# Reshaping a Nanobody Against a DUF4160 Domain-Containing Protein

The target is a bacterial DUF4160 domain-containing protein. Structures and binding effects alike are computational inferences in this document, not observations.

Target sequence: MPTILKKGGYRFLFYSNEGFEPCHIHVIGQGGEAKFWIPSCQLVWSYNLNANQLKQILGIIKGNKQFFKEKWDEYFHRRTN

Starting nanobody, numbered sequentially like the target: QVQLVESGGGLVQPGGSLRLSCAASGSTYGIVNEGWYRQAPGEQRESVASMNELGIILYADSVKGRFTISRDNAKNTVALQMNSLKPEDTAVYYCHAAGKYGGVIHEYWGQGTQVTVSS

This is the structural model for those sequences.
Amino acid sequence: MPTILKKGGYRFLFYSNEGFEPCHIHVIGQGGEAKFWIPSCQLVWSYNLNANQLKQILGIIKGNKQFFKEKWDEYFHRRTN
Amino acid sequence: QVQLVESGGGLVQPGGSLRLSCAASGSTYGIVNEGWYRQAPGEQRESVASMNELGIILYADSVKGRFTISRDNAKNTVALQMNSLKPEDTAVYYCHAAGKYGGVIHEYWGQGTQVTVSS
């Protein structure tokens, strides 16, 4: 899947088969992975990320949540039946 | 191949307590994250508490100091102790797990258990 944003050593992306879910963003980097709801910026799950890494990721997501929402709607709106 | 079953929901007065339990079965060896989520009618599902395989726990701000997530590895259960309940805590509560199998993260959701805090 194309990367929506690269920042802080992390890639933020959508998976193509998840358009039926509420808006969210996947994060991959530094050997770990996480999923957050958008626009609430609430963690869904994380793997191999410590508290400092999650704090950094959350700050990036909060700063870009409107951008992620717009990109989600553009990407999955066209894929809606 | 993970199945999640919640229990412990019910009707409680404001200020009361409930303990939710989630039993995991199946191929549980790959579980790397467990959490509790809730959804009120007409609202988006929201995170309540999450715990990853490193032991990192995050709570929603609205429940910090009132709710505690815990895990019993021997029983493959995760619990949510809910104290000082408020009417705004009324929702269906879902157990959630993320399992890493074959390098891929899979998500599993329970059926949900209703929590009602009467005013």

## Step 1: V32S and I105L

The first pair of changes touched two recognition loops of the binder. In CDR1, Val32 lay against the target's Tyr47; in CDR3, Ile105 lay against the target's Trp45. V32S put a small polar side chain in the first place, and I105L a differently branched hydrophobic one in the second.

V32S with I105L on the target: probable severe impairment. The starting design stayed the best so far.

In the model, Ser32 hydrogen-bonded to the target's Trp45 instead of covering Tyr47, while Leu105 touched both Lys35 and Trp45. Binder Tyr37 lost its contacts with the target's Val44. Serine offers little hydrophobic surface, which may have hurt, but the two changes cannot be separated.

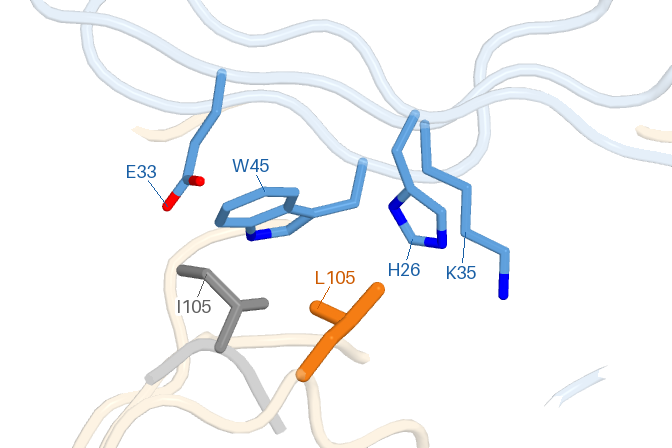
I105L in close-up, with the old side chain in gray, the new one in orange and the target's His26, Glu33, Lys35 and Trp45 in blue. Throughout, dashed lines are the polar contacts of just the one model drawn; the text counts only contacts that most of the models share.

## Step 2: L58F

Leu58, at the end of CDR2, rested on the target's Leu43. L58F kept the position hydrophobic but made it larger and aromatic.

The L58F variant is predicted to show binding on par with the best design so far, so it was not carried forward.

Phe58 rested on the same target leucine. With the contacts essentially unchanged, a neutral result is probably no surprise.

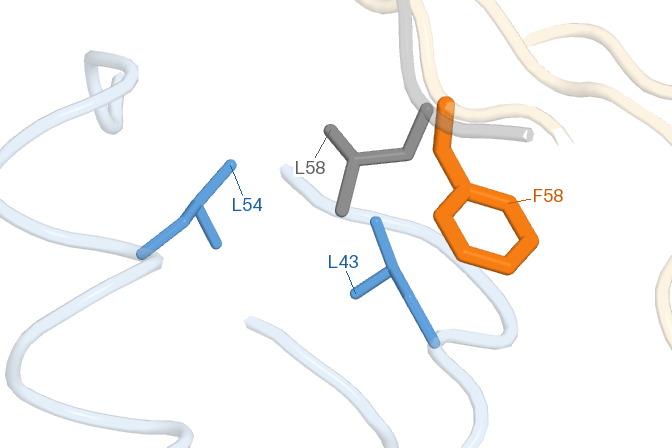
L58F beside the target's Leu43 and Leu54.

## Step 3: N52Y and L54T

Both changes fell in CDR2. Asn52 hydrogen-bonded to the target's Ser46 and, through its side chain, to the backbone of Leu49. Leu54 lay across the target's Asn48 and Leu49. N52Y brought in a large aromatic residue, and L54T a shorter, more polar one.

For the binder carrying N52Y and L54T, association with the target is predicted to be disfavored relative to the best design so far, which stayed in place.

Tyr52 turned to the target's Leu43, and Thr54 only grazed Leu49 and Asn50. Thr54's weaker hydrophobic cover is a plausible cause, though Tyr52 may share the blame.

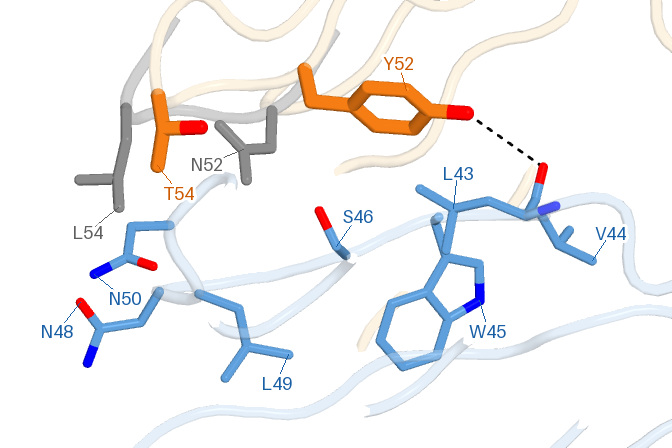
N52Y and L54T among the target's Leu43, Val44, Trp45, Ser46, Asn48, Leu49 and Asn50.

## Step 4: N52T and L58F

L58F returned, now paired with N52T. The starting residues were in place again: Asn52 with its hydrogen bonds to the target's Ser46 and Leu49, and Leu58 on the target's Leu43.

The prediction for N52T with L58F lists the effect on binding as favorable. This pair became the best design so far.

Thr52 made only light contact with the target's Leu43 and Ser46, while Phe58 now covered both Leu43 and Leu54. Elsewhere, binder Lys100 gained a salt bridge with the target's Glu33. Since L58F alone had looked neutral, the gain seems to need N52T, by itself or in combination. The lost hydrogen bonds leave it only partly explained.

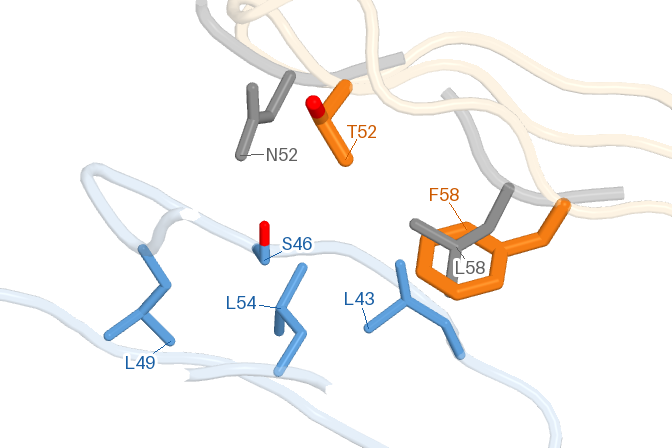
N52T and L58F near the target's Leu43, Ser46, Leu49 and Leu54.

## Step 5: E53V and K100V

Glu53 in CDR2 lay against the target's Tyr47. Lys100 in CDR3 touched the same tyrosine and paired its charge with the target's Glu33. Both were changed to valine, which is uncharged.

E53V with K100V on the target: probable severe impairment. Neither change was kept.

The model could not place this variant reliably, so its contacts cannot be read. Valine cannot form a salt bridge with Glu33, which is one likely part of the loss.

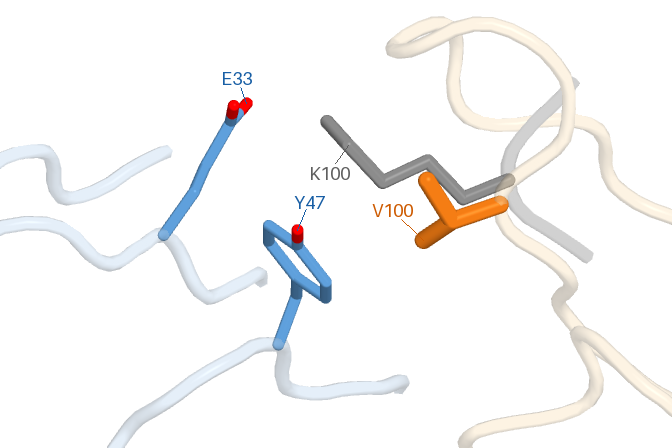
K100V beside the target's Glu33 and Tyr47.

## Step 6: L54A

Leu54 in CDR2 was in light contact with the target's Leu49 and Asn50. L54A cut it back to a single methyl group.

The L54A variant is predicted to show weaker binding than the best design so far, which was retained.

Ala54 held no lasting contact with the target, and neighboring Glu53 lost its contact with the target's Tyr47. Alanine is probably too small to cover this patch.

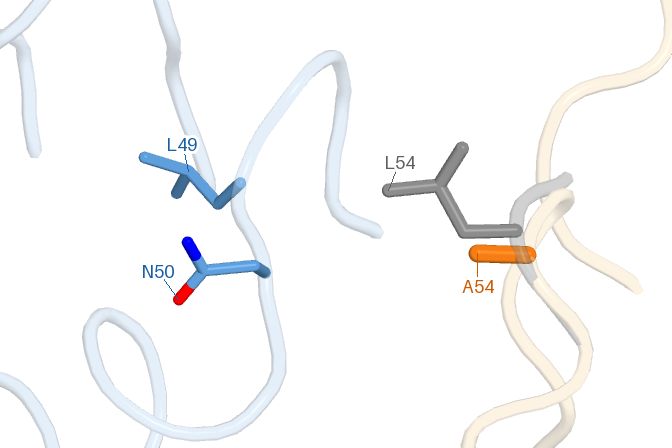
L54A facing the target's Leu49 and Asn50.

## Step 7: F58I

Phe58, carried forward from step 4, spanned the target's Leu43 and Leu54. F58I kept the hydrophobic character but removed the ring.

For the binder carrying F58I, association with the target is predicted to be disfavored relative to the best design so far. Phe58 stayed.

Ile58 reached only the target's Leu43. Binder Leu54 settled more firmly on the target's Asn48 and Leu49, but this apparently did not compensate for the narrower hydrophobic cover.

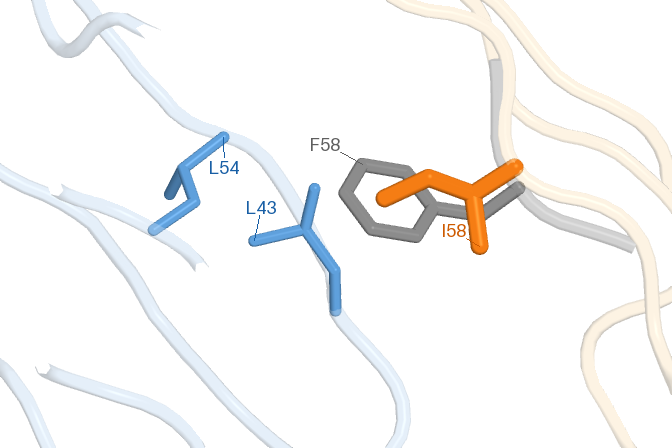
F58I against the target's Leu43 and Leu54.

## Step 8: I56V and I105V

Ile56 in CDR2 touched the target's Asn50, Ala51 and Leu54, and Ile105 in CDR3 lay on the target's Trp45. Both changes trimmed isoleucine to the slightly smaller valine.

The prediction for I56V with I105V lists the effect on binding as favorable. Both valines were carried forward in the new best design.

Val56 kept Ala51 and Leu54 but let go of Asn50, and Val105 stayed on Trp45. Binder Leu54 also gained firmer contact with the target's Asn48 and Leu49. The slimmer side chains may simply fit better, though the model does not show which one matters more.

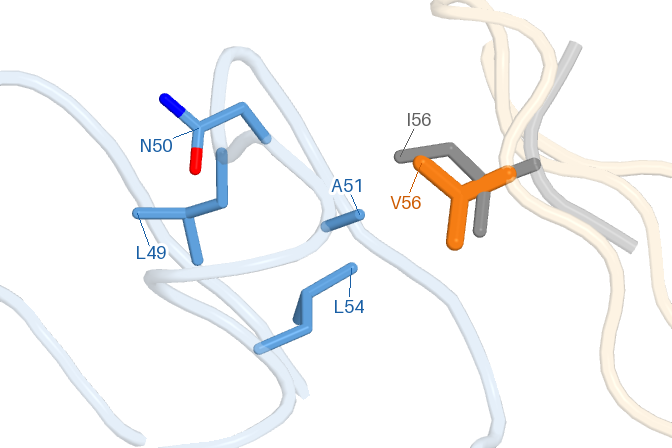
I56V near the target's Leu49, Asn50, Ala51 and Leu54.

## Step 9: N33Y and E107V

Asn33 in CDR1 touched the target's Trp45, and its side chain hydrogen-bonded to the backbone of Val44. Glu107 in CDR3 formed a salt bridge with the target's Lys35 and lay on Trp45, despite the like charge of nearby Glu21. N33Y added bulk; E107V removed a charge.

N33Y with E107V on the target: probable severe impairment. The best design so far did not change.

No reliable placement emerged, so there are no new contacts to interpret. Losing the charge partner of Lys35 is a likely contributor.

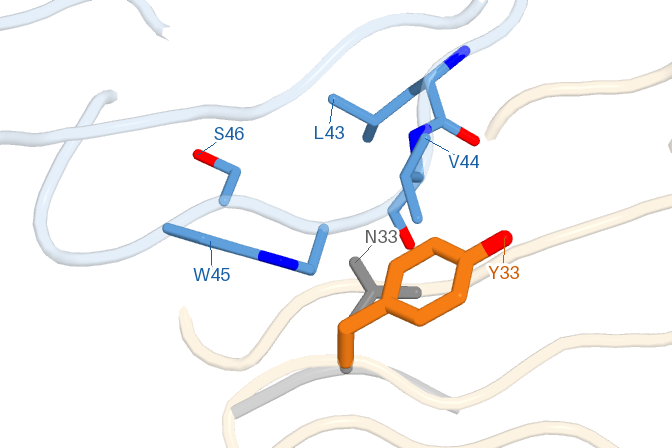
N33Y laid onto the earlier design's pose, with the target's Leu43, Val44, Trp45 and Ser46.

## Step 10: V32R and F58L

Val32 brushed the target's Ser46 and Tyr47, while Phe58 covered the target's Leu43 and Leu54. V32R introduced a long, charged side chain, and F58L restored the starting leucine.

The variant with V32R and F58L is predicted to show binding on par with the best design so far, and it was not adopted.

Arg32 lay along the target's Tyr47, and Leu58 kept only Leu43. The new arginine contact may have offset the smaller cover at position 58.

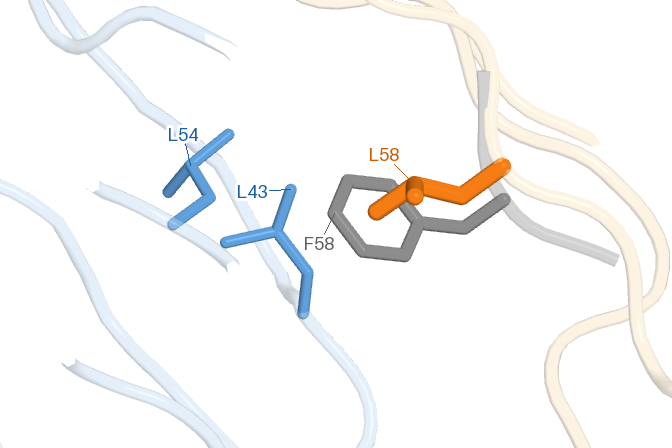
F58L beside the target's Leu43 and Leu54.

## Step 11: N33I and L54I

Asn33 still held the target's Trp45 and the backbone of Val44, and Leu54 lay on the target's Asn48 and Leu49. Both became isoleucine.

For the binder carrying N33I and L54I, association with the target is predicted to be strongly disfavored relative to the best design so far, which remained.

The whole binder shifted in the model. Ile33 kept no lasting contact, and Ile54 moved to the target's Leu43. Isoleucine's side chain cannot hydrogen-bond, a probable handicap at position 33.

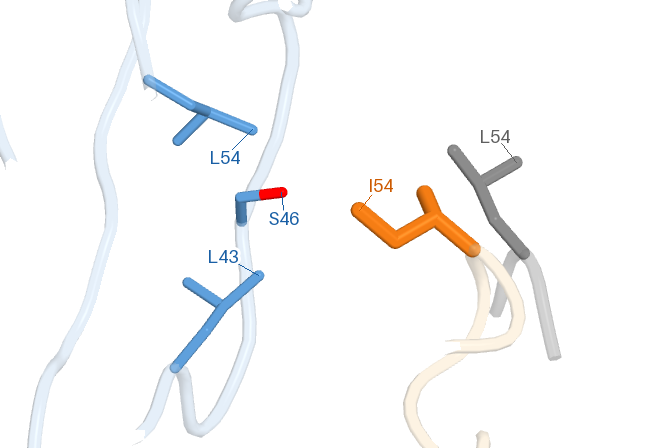
L54I, with the old binder laid onto the new pose, near the target's Leu43, Ser46 and Leu54.

## Step 12: E53N

Glu53's side chain hydrogen-bonded to the backbone of the target's Asn48. E53N kept a polar group but shortened it and removed its charge.

The prediction for E53N lists the effect on binding as unfavorable, so Glu53 stayed.

Asn53 preserved that hydrogen bond and added contact with the target's Tyr47. Binder Asn33 lost its bond to the Val44 backbone, but several other contacts appeared, so the contacts do not clearly explain the decline.

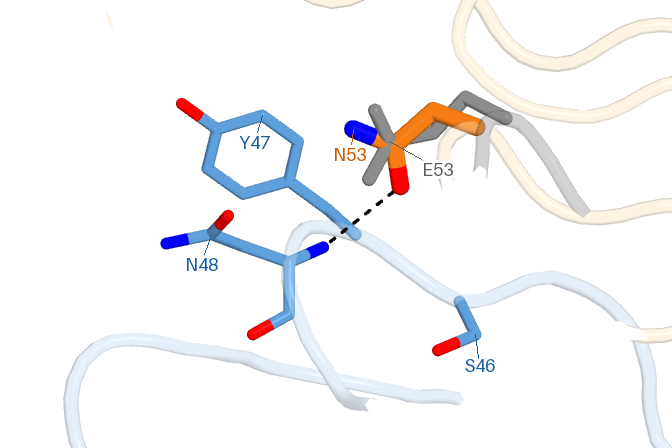
E53N with the target's Ser46, Tyr47 and Asn48.

## Step 13: L54N and K100L

Leu54 covered the target's Asn48 and Leu49, and Lys100 lay against the target's Tyr47. L54N made the first position polar; K100L made the second uncharged and hydrophobic.

L54N with K100L on the target: probable severe impairment. Both original residues were retained.

Again, the model gave no trustworthy placement. Polar asparagine is probably a poor substitute for leucine's hydrophobic cover, but the changes were not tested apart.

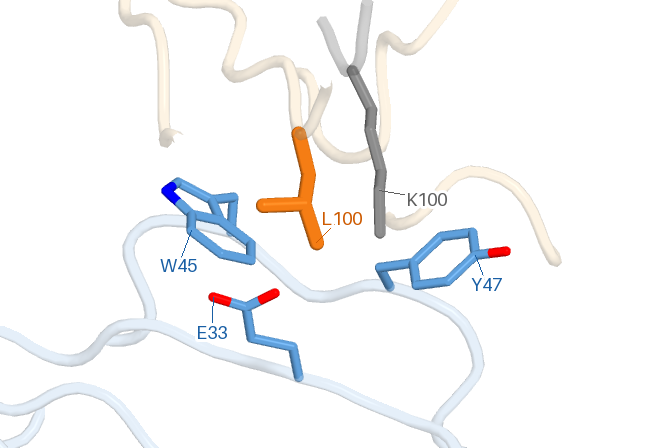
K100L laid onto the earlier design's pose, with the target's Glu33, Trp45 and Tyr47.

## Step 14: F58S and E107Y

Phe58 spanned the target's Leu43 and Leu54, while Glu107 paired with the target's Lys35 and touched Trp45. F58S substituted a small polar residue, and E107Y an aromatic one without the negative charge.

The variant with F58S and E107Y is predicted to show weaker binding than the best design so far, which was kept.

Ser58 scarcely reached Leu43. Tyr107 hydrogen-bonded to the target's Lys35 and Trp45 and also covered Val44. Those contacts apparently did not make up for the lost hydrophobic cover and salt bridge.

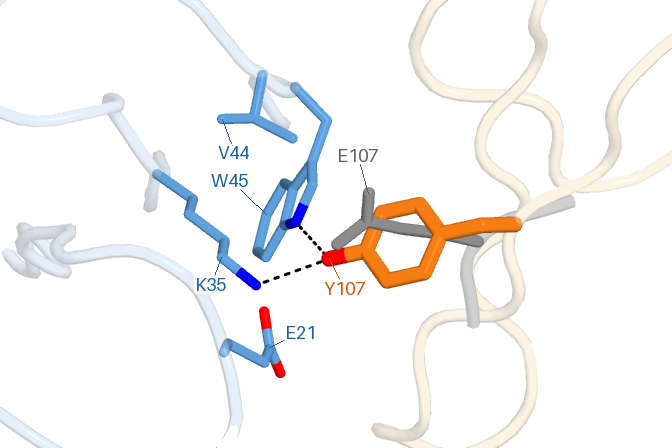
E107Y among the target's Glu21, Lys35, Val44 and Trp45.

## Step 15: L54V

Leu54, still on the target's Asn48 and Leu49, was shortened slightly by L54V.

For the binder carrying L54V, association with the target is predicted to be strongly disfavored relative to the best design so far. Leu54 remained.

Val54 only skimmed Leu49, and binder Thr52 lost its contact with the target's Ser46. Valine is hydrophobic too, so reach seems to matter here.

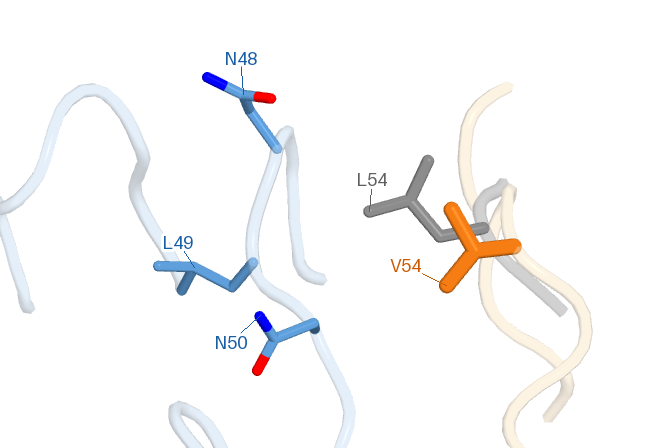
L54V near the target's Asn48, Leu49 and Asn50.

## Step 16: N33T

Asn33 touched the target's Trp45 and hydrogen-bonded to the backbone of Val44. N33T kept a hydrogen-bonding group and added a methyl.

The prediction for N33T lists the effect on binding as favorable, and it joined the best design so far.

Thr33 stayed on Trp45, while its side chain hydrogen-bonded to the backbone of the target's Ser46 instead. Its mix of polar and hydrophobic character probably suits this spot.

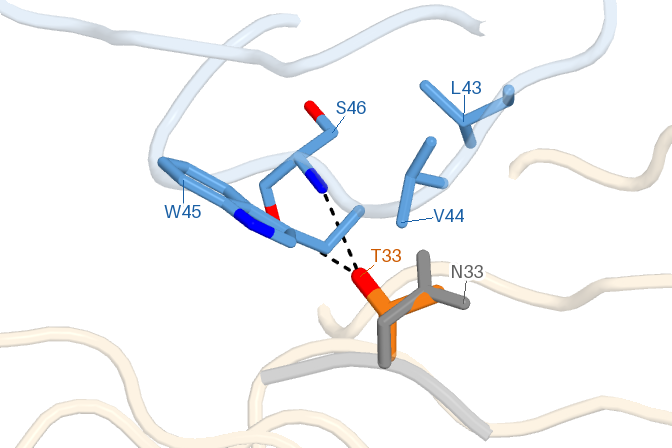
N33T with the target's Leu43, Val44, Trp45 and Ser46.

## The final design

The overall best design carries N33T, N52T, I56V, L58F and I105V, and is predicted to bind far better than the starting nanobody.

Final nanobody sequence: QVQLVESGGGLVQPGGSLRLSCAASGSTYGIVTEGWYRQAPGEQRESVASMTELGVIFYADSVKGRFTISRDNAKNTVALQMNSLKPEDTAVYYCHAAGKYGGVVHEYWGQGTQVTVSS

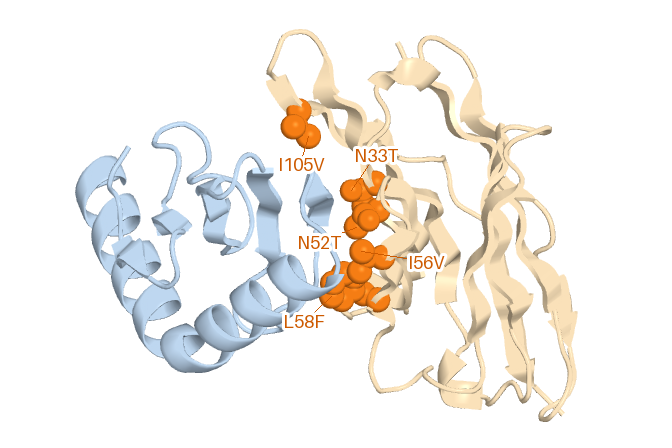
The whole final complex, with the target in pale blue, the binder in pale orange and the side chains that differ from the start as orange spheres.

## What this target wants from a binder

The predictions favor a hydrophobic CDR2. Position 54 carries much of the interface and wants leucine: alanine and valine each looked worse alone, and threonine, isoleucine and asparagine fared poorly in pairs. Position 58 accepts phenylalanine or leucine over the target's Leu43; isoleucine looked worse, as did serine in a pair. Valine is favored at 56 and 105, though the two were tested together.

Around the target's Trp45, position 33 favors a compact side chain that can hydrogen-bond, with threonine ahead of asparagine. Tyrosine and isoleucine there belonged to failing pairs. Threonine at 52 looks helpful, but it was tested only alongside L58F.

Charge matters at the edges. The predictions favor Lys100 near the target's Glu33 and Tyr47, and Glu107 opposite Lys35, although replacements at both were tried only in pairs. Glu53 is also best kept, since asparagine alone looked worse. Position 32 seems more tolerant: arginine appeared in a neutral pair, serine in a poor one.

What to avoid, then, is shortening Leu54, shrinking position 58 to a small polar residue, or giving up the charges at 53, 100 and 107.